The target is the dinitrogenase iron-molybdenum cofactor biosynthesis domain-containing protein from a Cyclobacteriaceae bacterium.

Target sequence: MKIAITSQNQRTVSGHAGRATRFVVFEVENGNVQSKSLIEVDKENTLHEFFHNPRVPGKMHPALEVDVMVTGSMGPGFVHHMAEFGIEPVMTDETDLDMVVQKYVDGTLNRLQPSAHHHHDHHH

Starting binder, a nanobody numbered sequentially along its chain: QVQLVQSGGGLVQAGGSLRLSCAASVRYLAGYSVGWYRQAPGKQRELVADISRLGSANYADSGKGRFTISRDNAKNTVYLQMNRLKPEDTAVYYCHAKNRLNPSDNAWGQGTQVTVSS

Every structure and binding effect described here is computed, and none is measured in a laboratory.

Problem: Should a binder with tyrosine in place of Asn99 bind worse than the starting sequence?

Solution: No, it is predicted to bind better. In the binder's CDR3 loop, Asn99 has no lasting contact with the target, whereas tyrosine hydrogen-bonds to the backbone of target Ala83, probably thanks to its longer reach. Nearby, binder Arg100 gains a salt bridge with target Asp67 and binder Leu101 meets target Ile87, although some packing against target Arg55 and Gly58 is lost. This design becomes the parent sequence, on which further edits are made.

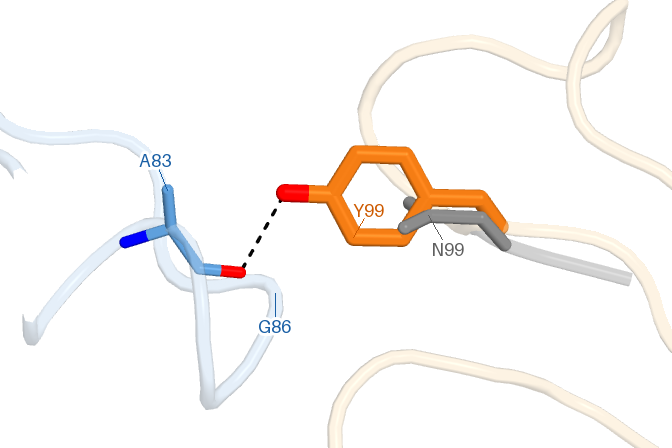
Tyrosine (orange) in place of binder Asn99 (gray), with target Ala83 and Gly86 (blue). Here and below, any dashes link polar atoms that lie close in one sampled model; a bond that most other predictions lack is treated as absent in the text.

Problem: True or false: lysine in place of Arg100 would cost the binder some of its binding.

Solution: True, predicted binding falls sharply. This CDR3 arginine pairs with target Asp67, rests against it, and hydrogen-bonds to the target backbone at Asp67 and Gly86. The lysine design has no reliable placement on the target. Positive charge alone seems insufficient, perhaps because lysine lacks arginine's broad, flat array of hydrogen-bond donors.

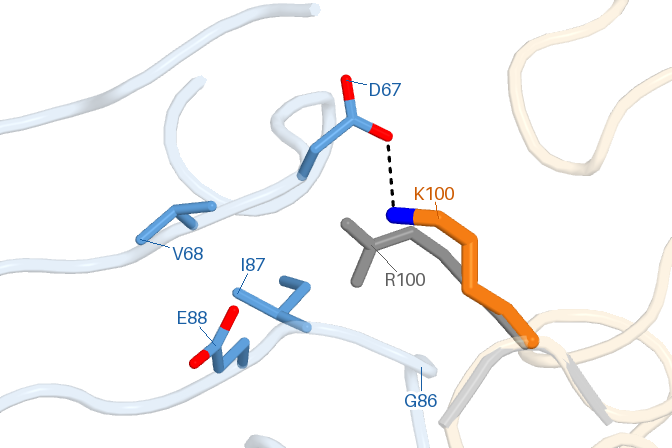
Lysine in place of binder Arg100, near target Asp67 and Gly86.

Problem: Would arginine in place of the binder's Tyr99 disrupt binding?

Solution: Yes, the predicted disruption is severe. Tyrosine bonds to the backbone of target Ala83, while the arginine design settles into no convincing complex. Arginine is also long and can donate hydrogen bonds, so the ring's shape or lack of charge may matter. Tyr99 stays.

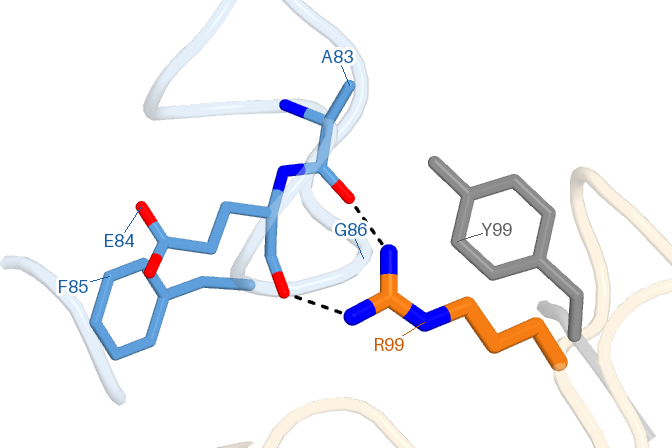
Arginine in place of binder Tyr99, beside target Ala83 through Gly86.

Problem: Does glycine in place of the binder's Arg53 weaken binding?

Solution: Yes, it is predicted to weaken it greatly. From CDR2, Arg53 forms a salt bridge with target Asp67 and hydrogen-bonds to the backbone of target Val66 and Phe85. Glycine has no side chain to do this work, which plausibly explains why the binder's position becomes uncertain.

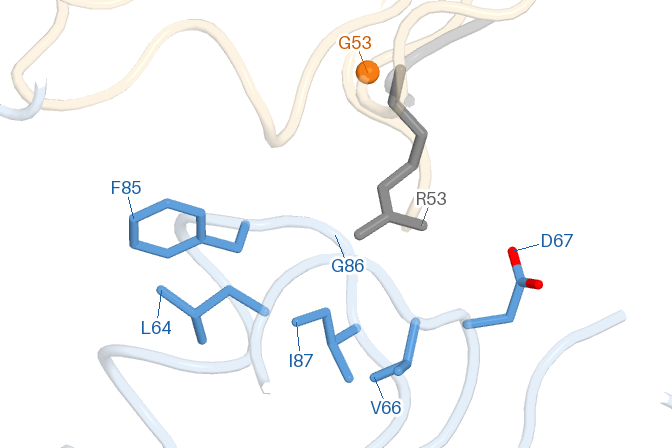
Glycine in place of binder Arg53, with target Val66, Asp67 and Phe85.

Problem: Is lysine in place of the binder's Arg53 likely to hurt the interaction?

Solution: Yes, it is expected to hurt badly. Lysine could in principle pair with target Asp67, yet no dependable complex emerges. Its amino group probably cannot also span the target backbone at Val66 and Phe85 as arginine's guanidinium group does.

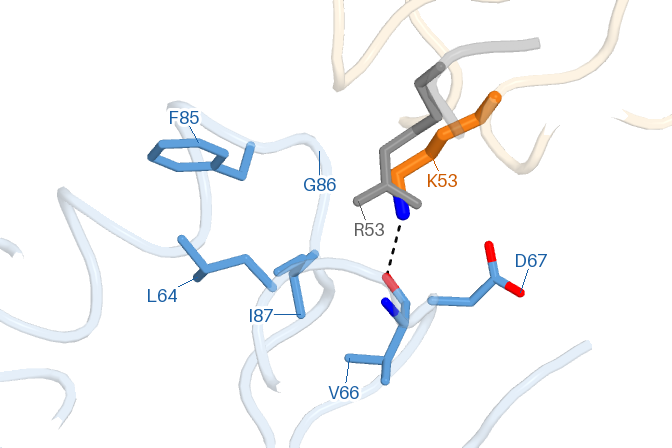
Lysine in place of binder Arg53, facing target Val66, Asp67 and Phe85.

Problem: Would leucine in place of Arg53 compromise the binder's hold?

Solution: Yes, the modelled hold is far weaker, with no clear docking position. Leucine offers hydrophobic bulk, but its side chain can replace neither the salt bridge nor the backbone hydrogen bonds. The parent sequence keeps Arg53.

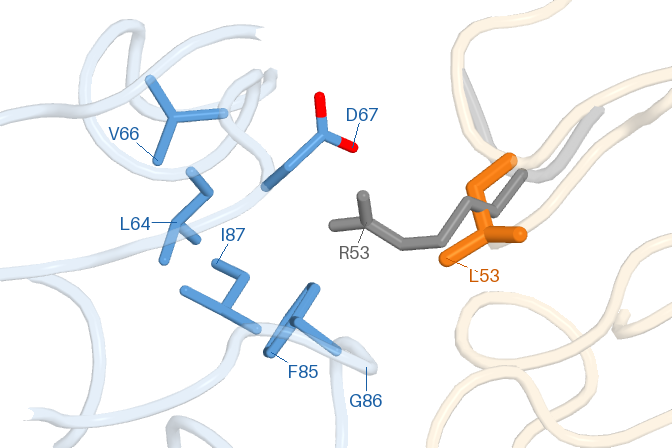
Leucine in place of binder Arg53, laid onto the parent's pose beside target Val66, Asp67 and Phe85.

Problem: Should a binder with phenylalanine in place of Leu101 bind worse than the parent sequence?

Solution: No, it is predicted to bind far better. Both CDR3 side chains lie against target Gly86, Ile87 and Glu88. Glycine leaves the backbone exposed, and a flat ring may cover that surface better than branched leucine. Elsewhere, binder Arg53 gains a hydrogen bond to the backbone of target Gly86, and the binder's framework residue Ala74 meets target Gly58 and Lys59, while binder Arg100 loses its salt bridge. Phe101 joins Tyr99 in the parent sequence.

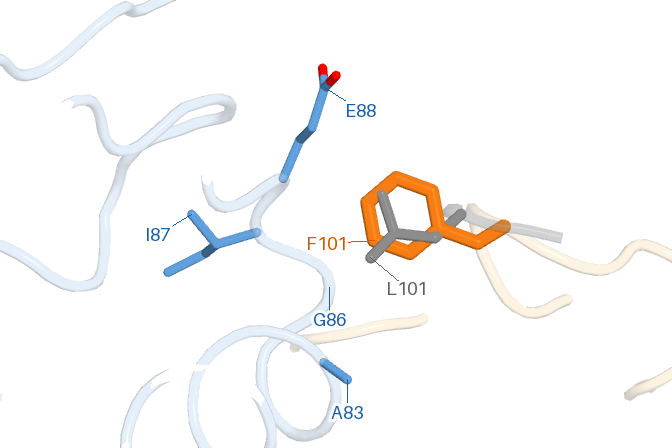
Phenylalanine in place of binder Leu101, with target Gly86, Ile87 and Glu88.

Problem: True or false: threonine in place of Leu54 would cost the binder some binding.

Solution: True, and the computed loss is large. Leu54, in CDR2, nestles against target Glu65 and Val66, but with threonine the binder cannot be placed reliably. The shorter, more polar side chain probably fails to reproduce that packing.

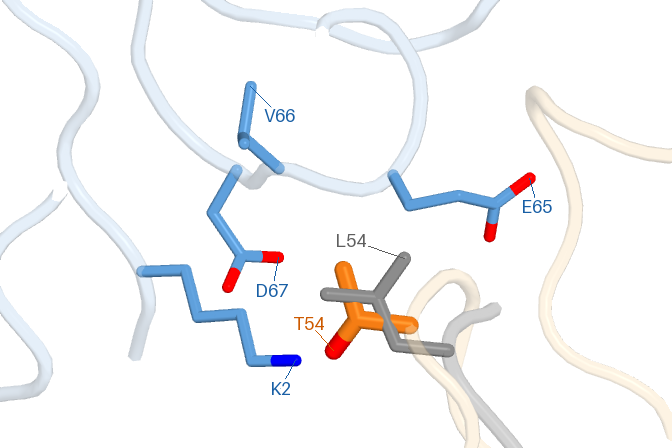
Threonine in place of binder Leu54, near target Glu65 and Val66.

Problem: Would valine in place of the binder's Phe101 disrupt binding?

Solution: Yes, predicted binding is heavily disrupted. The ring covers target Gly86 through Glu88, and without it no trustworthy arrangement appears. Valine is hydrophobic too, but smaller even than the original leucine, suggesting that reach and surface area matter here.

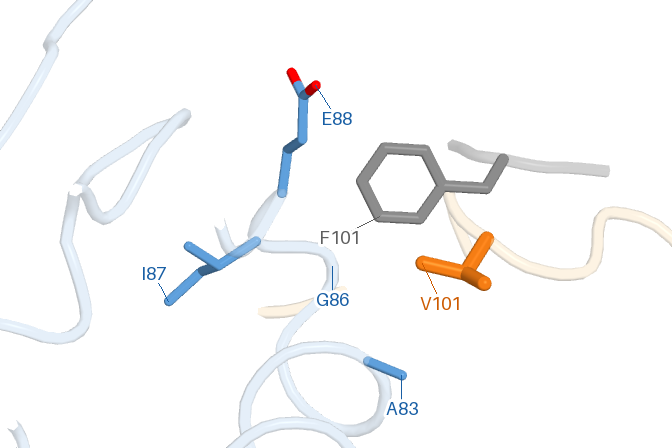
Valine in place of binder Phe101, beside target Gly86, Ile87 and Glu88.

Problem: Does isoleucine in place of the binder's Arg100 weaken binding?

Solution: Yes, modelled binding is much weaker. Isoleucine touches target Gly86, but the hydrogen bonds to the target backbone at Asp67 and Gly86 disappear, as does the packing against Asp67. Binder Phe101 also loses touch with target Glu88. Nonpolar contact seems a poor exchange for arginine's bonds.

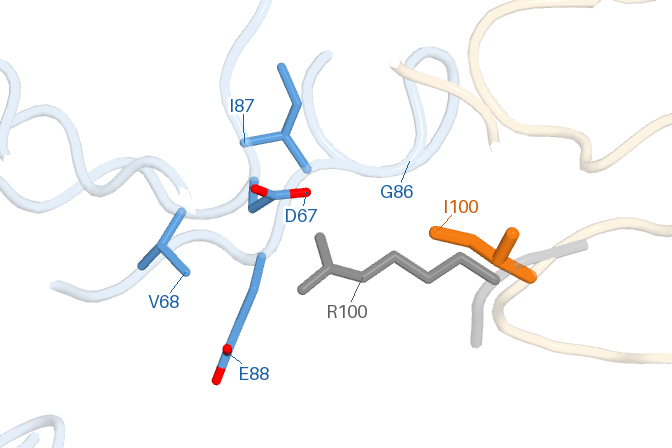
Isoleucine in place of binder Arg100, with target Asp67, Gly86 and Glu88.

Problem: Is methionine in place of the binder's Arg53 likely to hurt the interaction?

Solution: Yes, the prediction is much worse, and the binding geometry is unresolved. In the current parent sequence, Arg53 bonds to the backbone of target Val66, Phe85 and Gly86 and pairs with target Asp67. Methionine is long and flexible but lacks the charged tip, so length alone apparently does not serve.

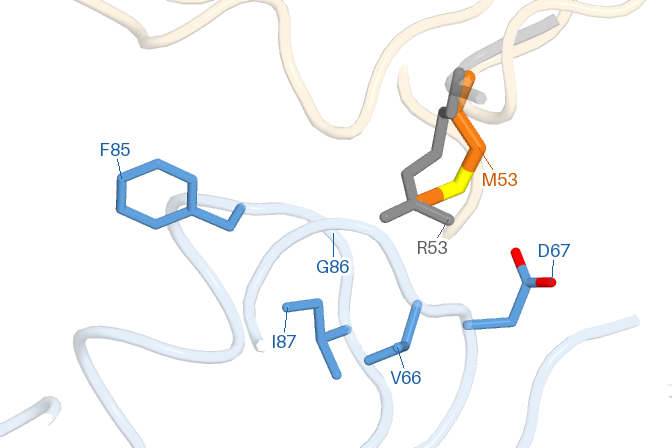
Methionine in place of binder Arg53, overlaid on the parent's pose near target Val66, Asp67, Phe85 and Gly86.

Problem: Would tyrosine in place of Arg53 compromise the binder's hold?

Solution: Yes, the hold is expected to loosen greatly, and no credible complex is found. Tyrosine can donate a hydrogen bond, but its neutral hydroxyl is unlikely to replace both arginine's backbone network and its attraction to target Asp67.

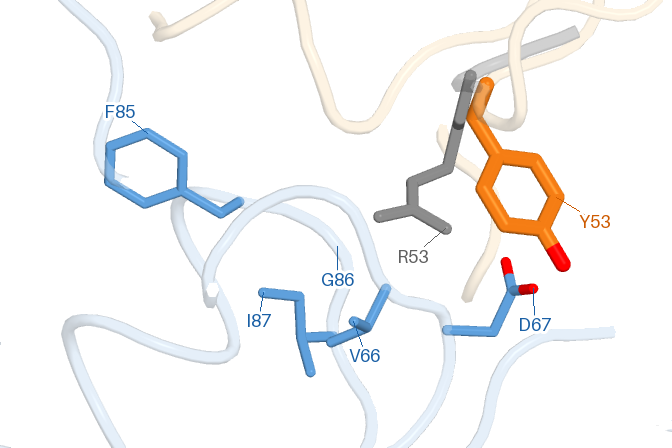
Tyrosine in place of binder Arg53, superimposed on the parent's pose with target Val66, Asp67, Phe85 and Gly86.

Problem: Should a binder with asparagine in place of Tyr28 bind worse than the parent sequence?

Solution: Yes, it is predicted to bind worse. Tyr28, in CDR1, hydrogen-bonds to target Arg55 and lies against target Arg55, Glu84 and Phe85. Asparagine touches and hydrogen-bonds to Glu84 alone, perhaps being too short to reach the others. Binder Ala74 also shifts from target Gly58 and Lys59 to Pro57. The edit is dropped.

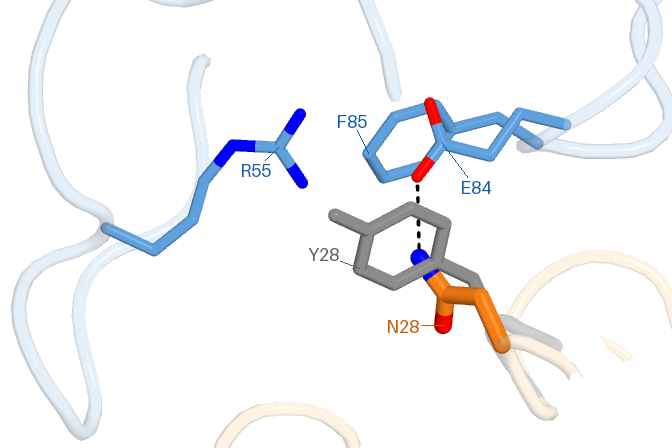
Asparagine in place of binder Tyr28, with target Arg55, Glu84 and Phe85.

Problem: True or false: glutamine in place of Tyr28 would cost the binder some binding.

Solution: False, it gains predicted binding. One methylene longer than asparagine, glutamine keeps the hydrogen bond to target Arg55 and the packing against target Glu84 and Phe85, though it no longer leans on Arg55. Reach may explain its advantage over asparagine, but the contacts do not explain why it beats tyrosine. Gln28 enters the parent sequence.

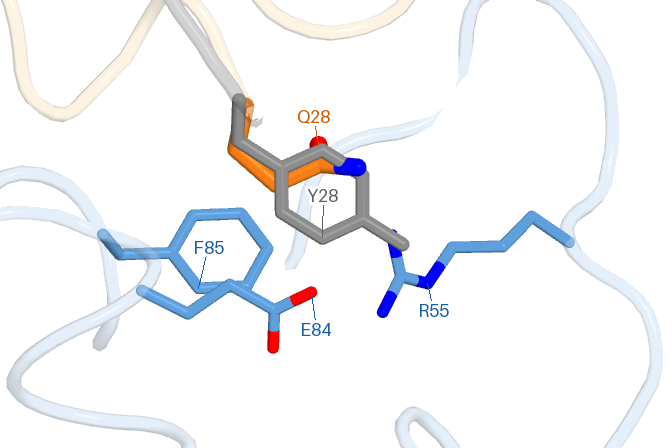
Glutamine in place of binder Tyr28, beside target Arg55, Glu84 and Phe85.

Problem: Would methionine in place of the binder's Ala30 disrupt binding?

Solution: No, it is predicted to enhance binding. This CDR1 alanine touches only target Phe85. Methionine keeps that contact and extends to target Met60, Leu64 and Glu65, probably filling out a largely hydrophobic patch that alanine leaves uncovered. Met30 is carried forward.

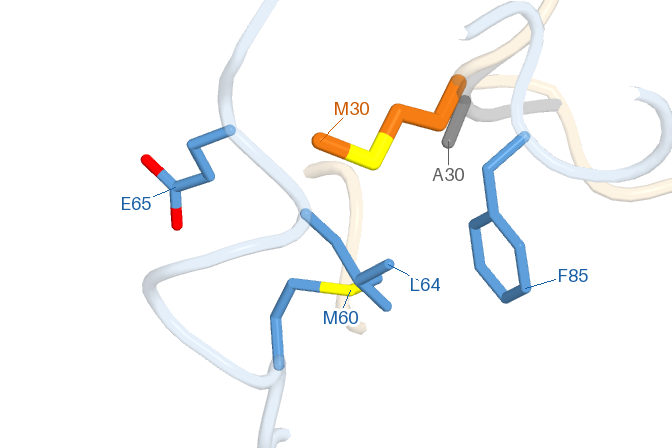
Methionine in place of binder Ala30, among target Met60, Leu64, Glu65 and Phe85.

Problem: Does glutamine in place of the binder's Leu54 weaken binding?

Solution: Yes, computed binding drops steeply. Leucine sits against target Glu65 and Val66, whereas the glutamine design has no well-defined position. Glutamine has ample length, so together with threonine it suggests that this spot needs leucine's nonpolar character or shape. Leu54 stays.

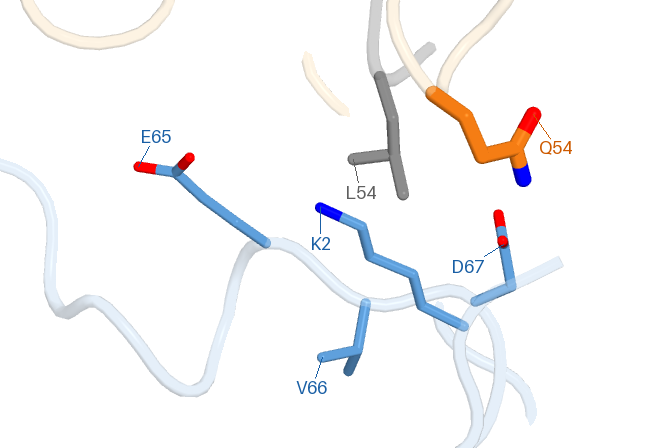
Glutamine in place of binder Leu54, laid onto the parent's pose near target Glu65 and Val66.

The best design overall has glutamine in place of Tyr28, methionine in place of Ala30, tyrosine in place of Asn99 and phenylalanine in place of Leu101. It is predicted to bind far better than the start, with a confidently modelled interface.

Final sequence: QVQLVQSGGGLVQAGGSLRLSCAASVRQLMGYSVGWYRQAPGKQRELVADISRLGSANYADSGKGRFTISRDNAKNTVYLQMNRLKPEDTAVYYCHAKYRFNPSDNAWGQGTQVTVSS

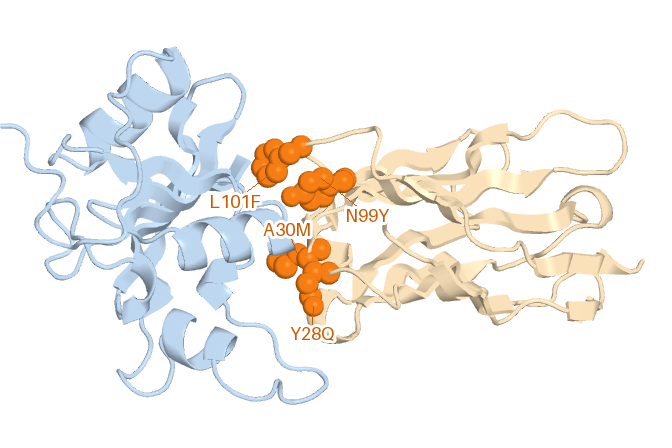
The whole final complex, with the target pale blue, the binder pale orange and the side chains that differ from the start as orange spheres.

What, then, does this target want? The predictions favor arginine at binder positions 53 and 100, donating hydrogen bonds to the target backbone around Val66, Asp67, Phe85 and Gly86, with Arg53 also pairing with the charge of target Asp67. Beside these arginines they favor substantial nonpolar side chains: binder Leu54 against target Glu65 and Val66, and binder Phe101 across target Gly86 through Glu88.

They also favor tyrosine at binder position 99, reaching the backbone of target Ala83, and methionine at 30, covering the target patch around Met60, Leu64 and Phe85. At binder position 28 they prefer glutamine, which lies against target Glu84 and Phe85, although its bond to target Arg55 is absent from the final model. Binder Ala74 adds contact with target Gly58 and Lys59, but its importance is untested.

On the binder, the predictions argue against replacing either arginine, even with lysine, and against polar side chains at 54, arginine at 99, and side chains as short as valine at 101 or asparagine at 28.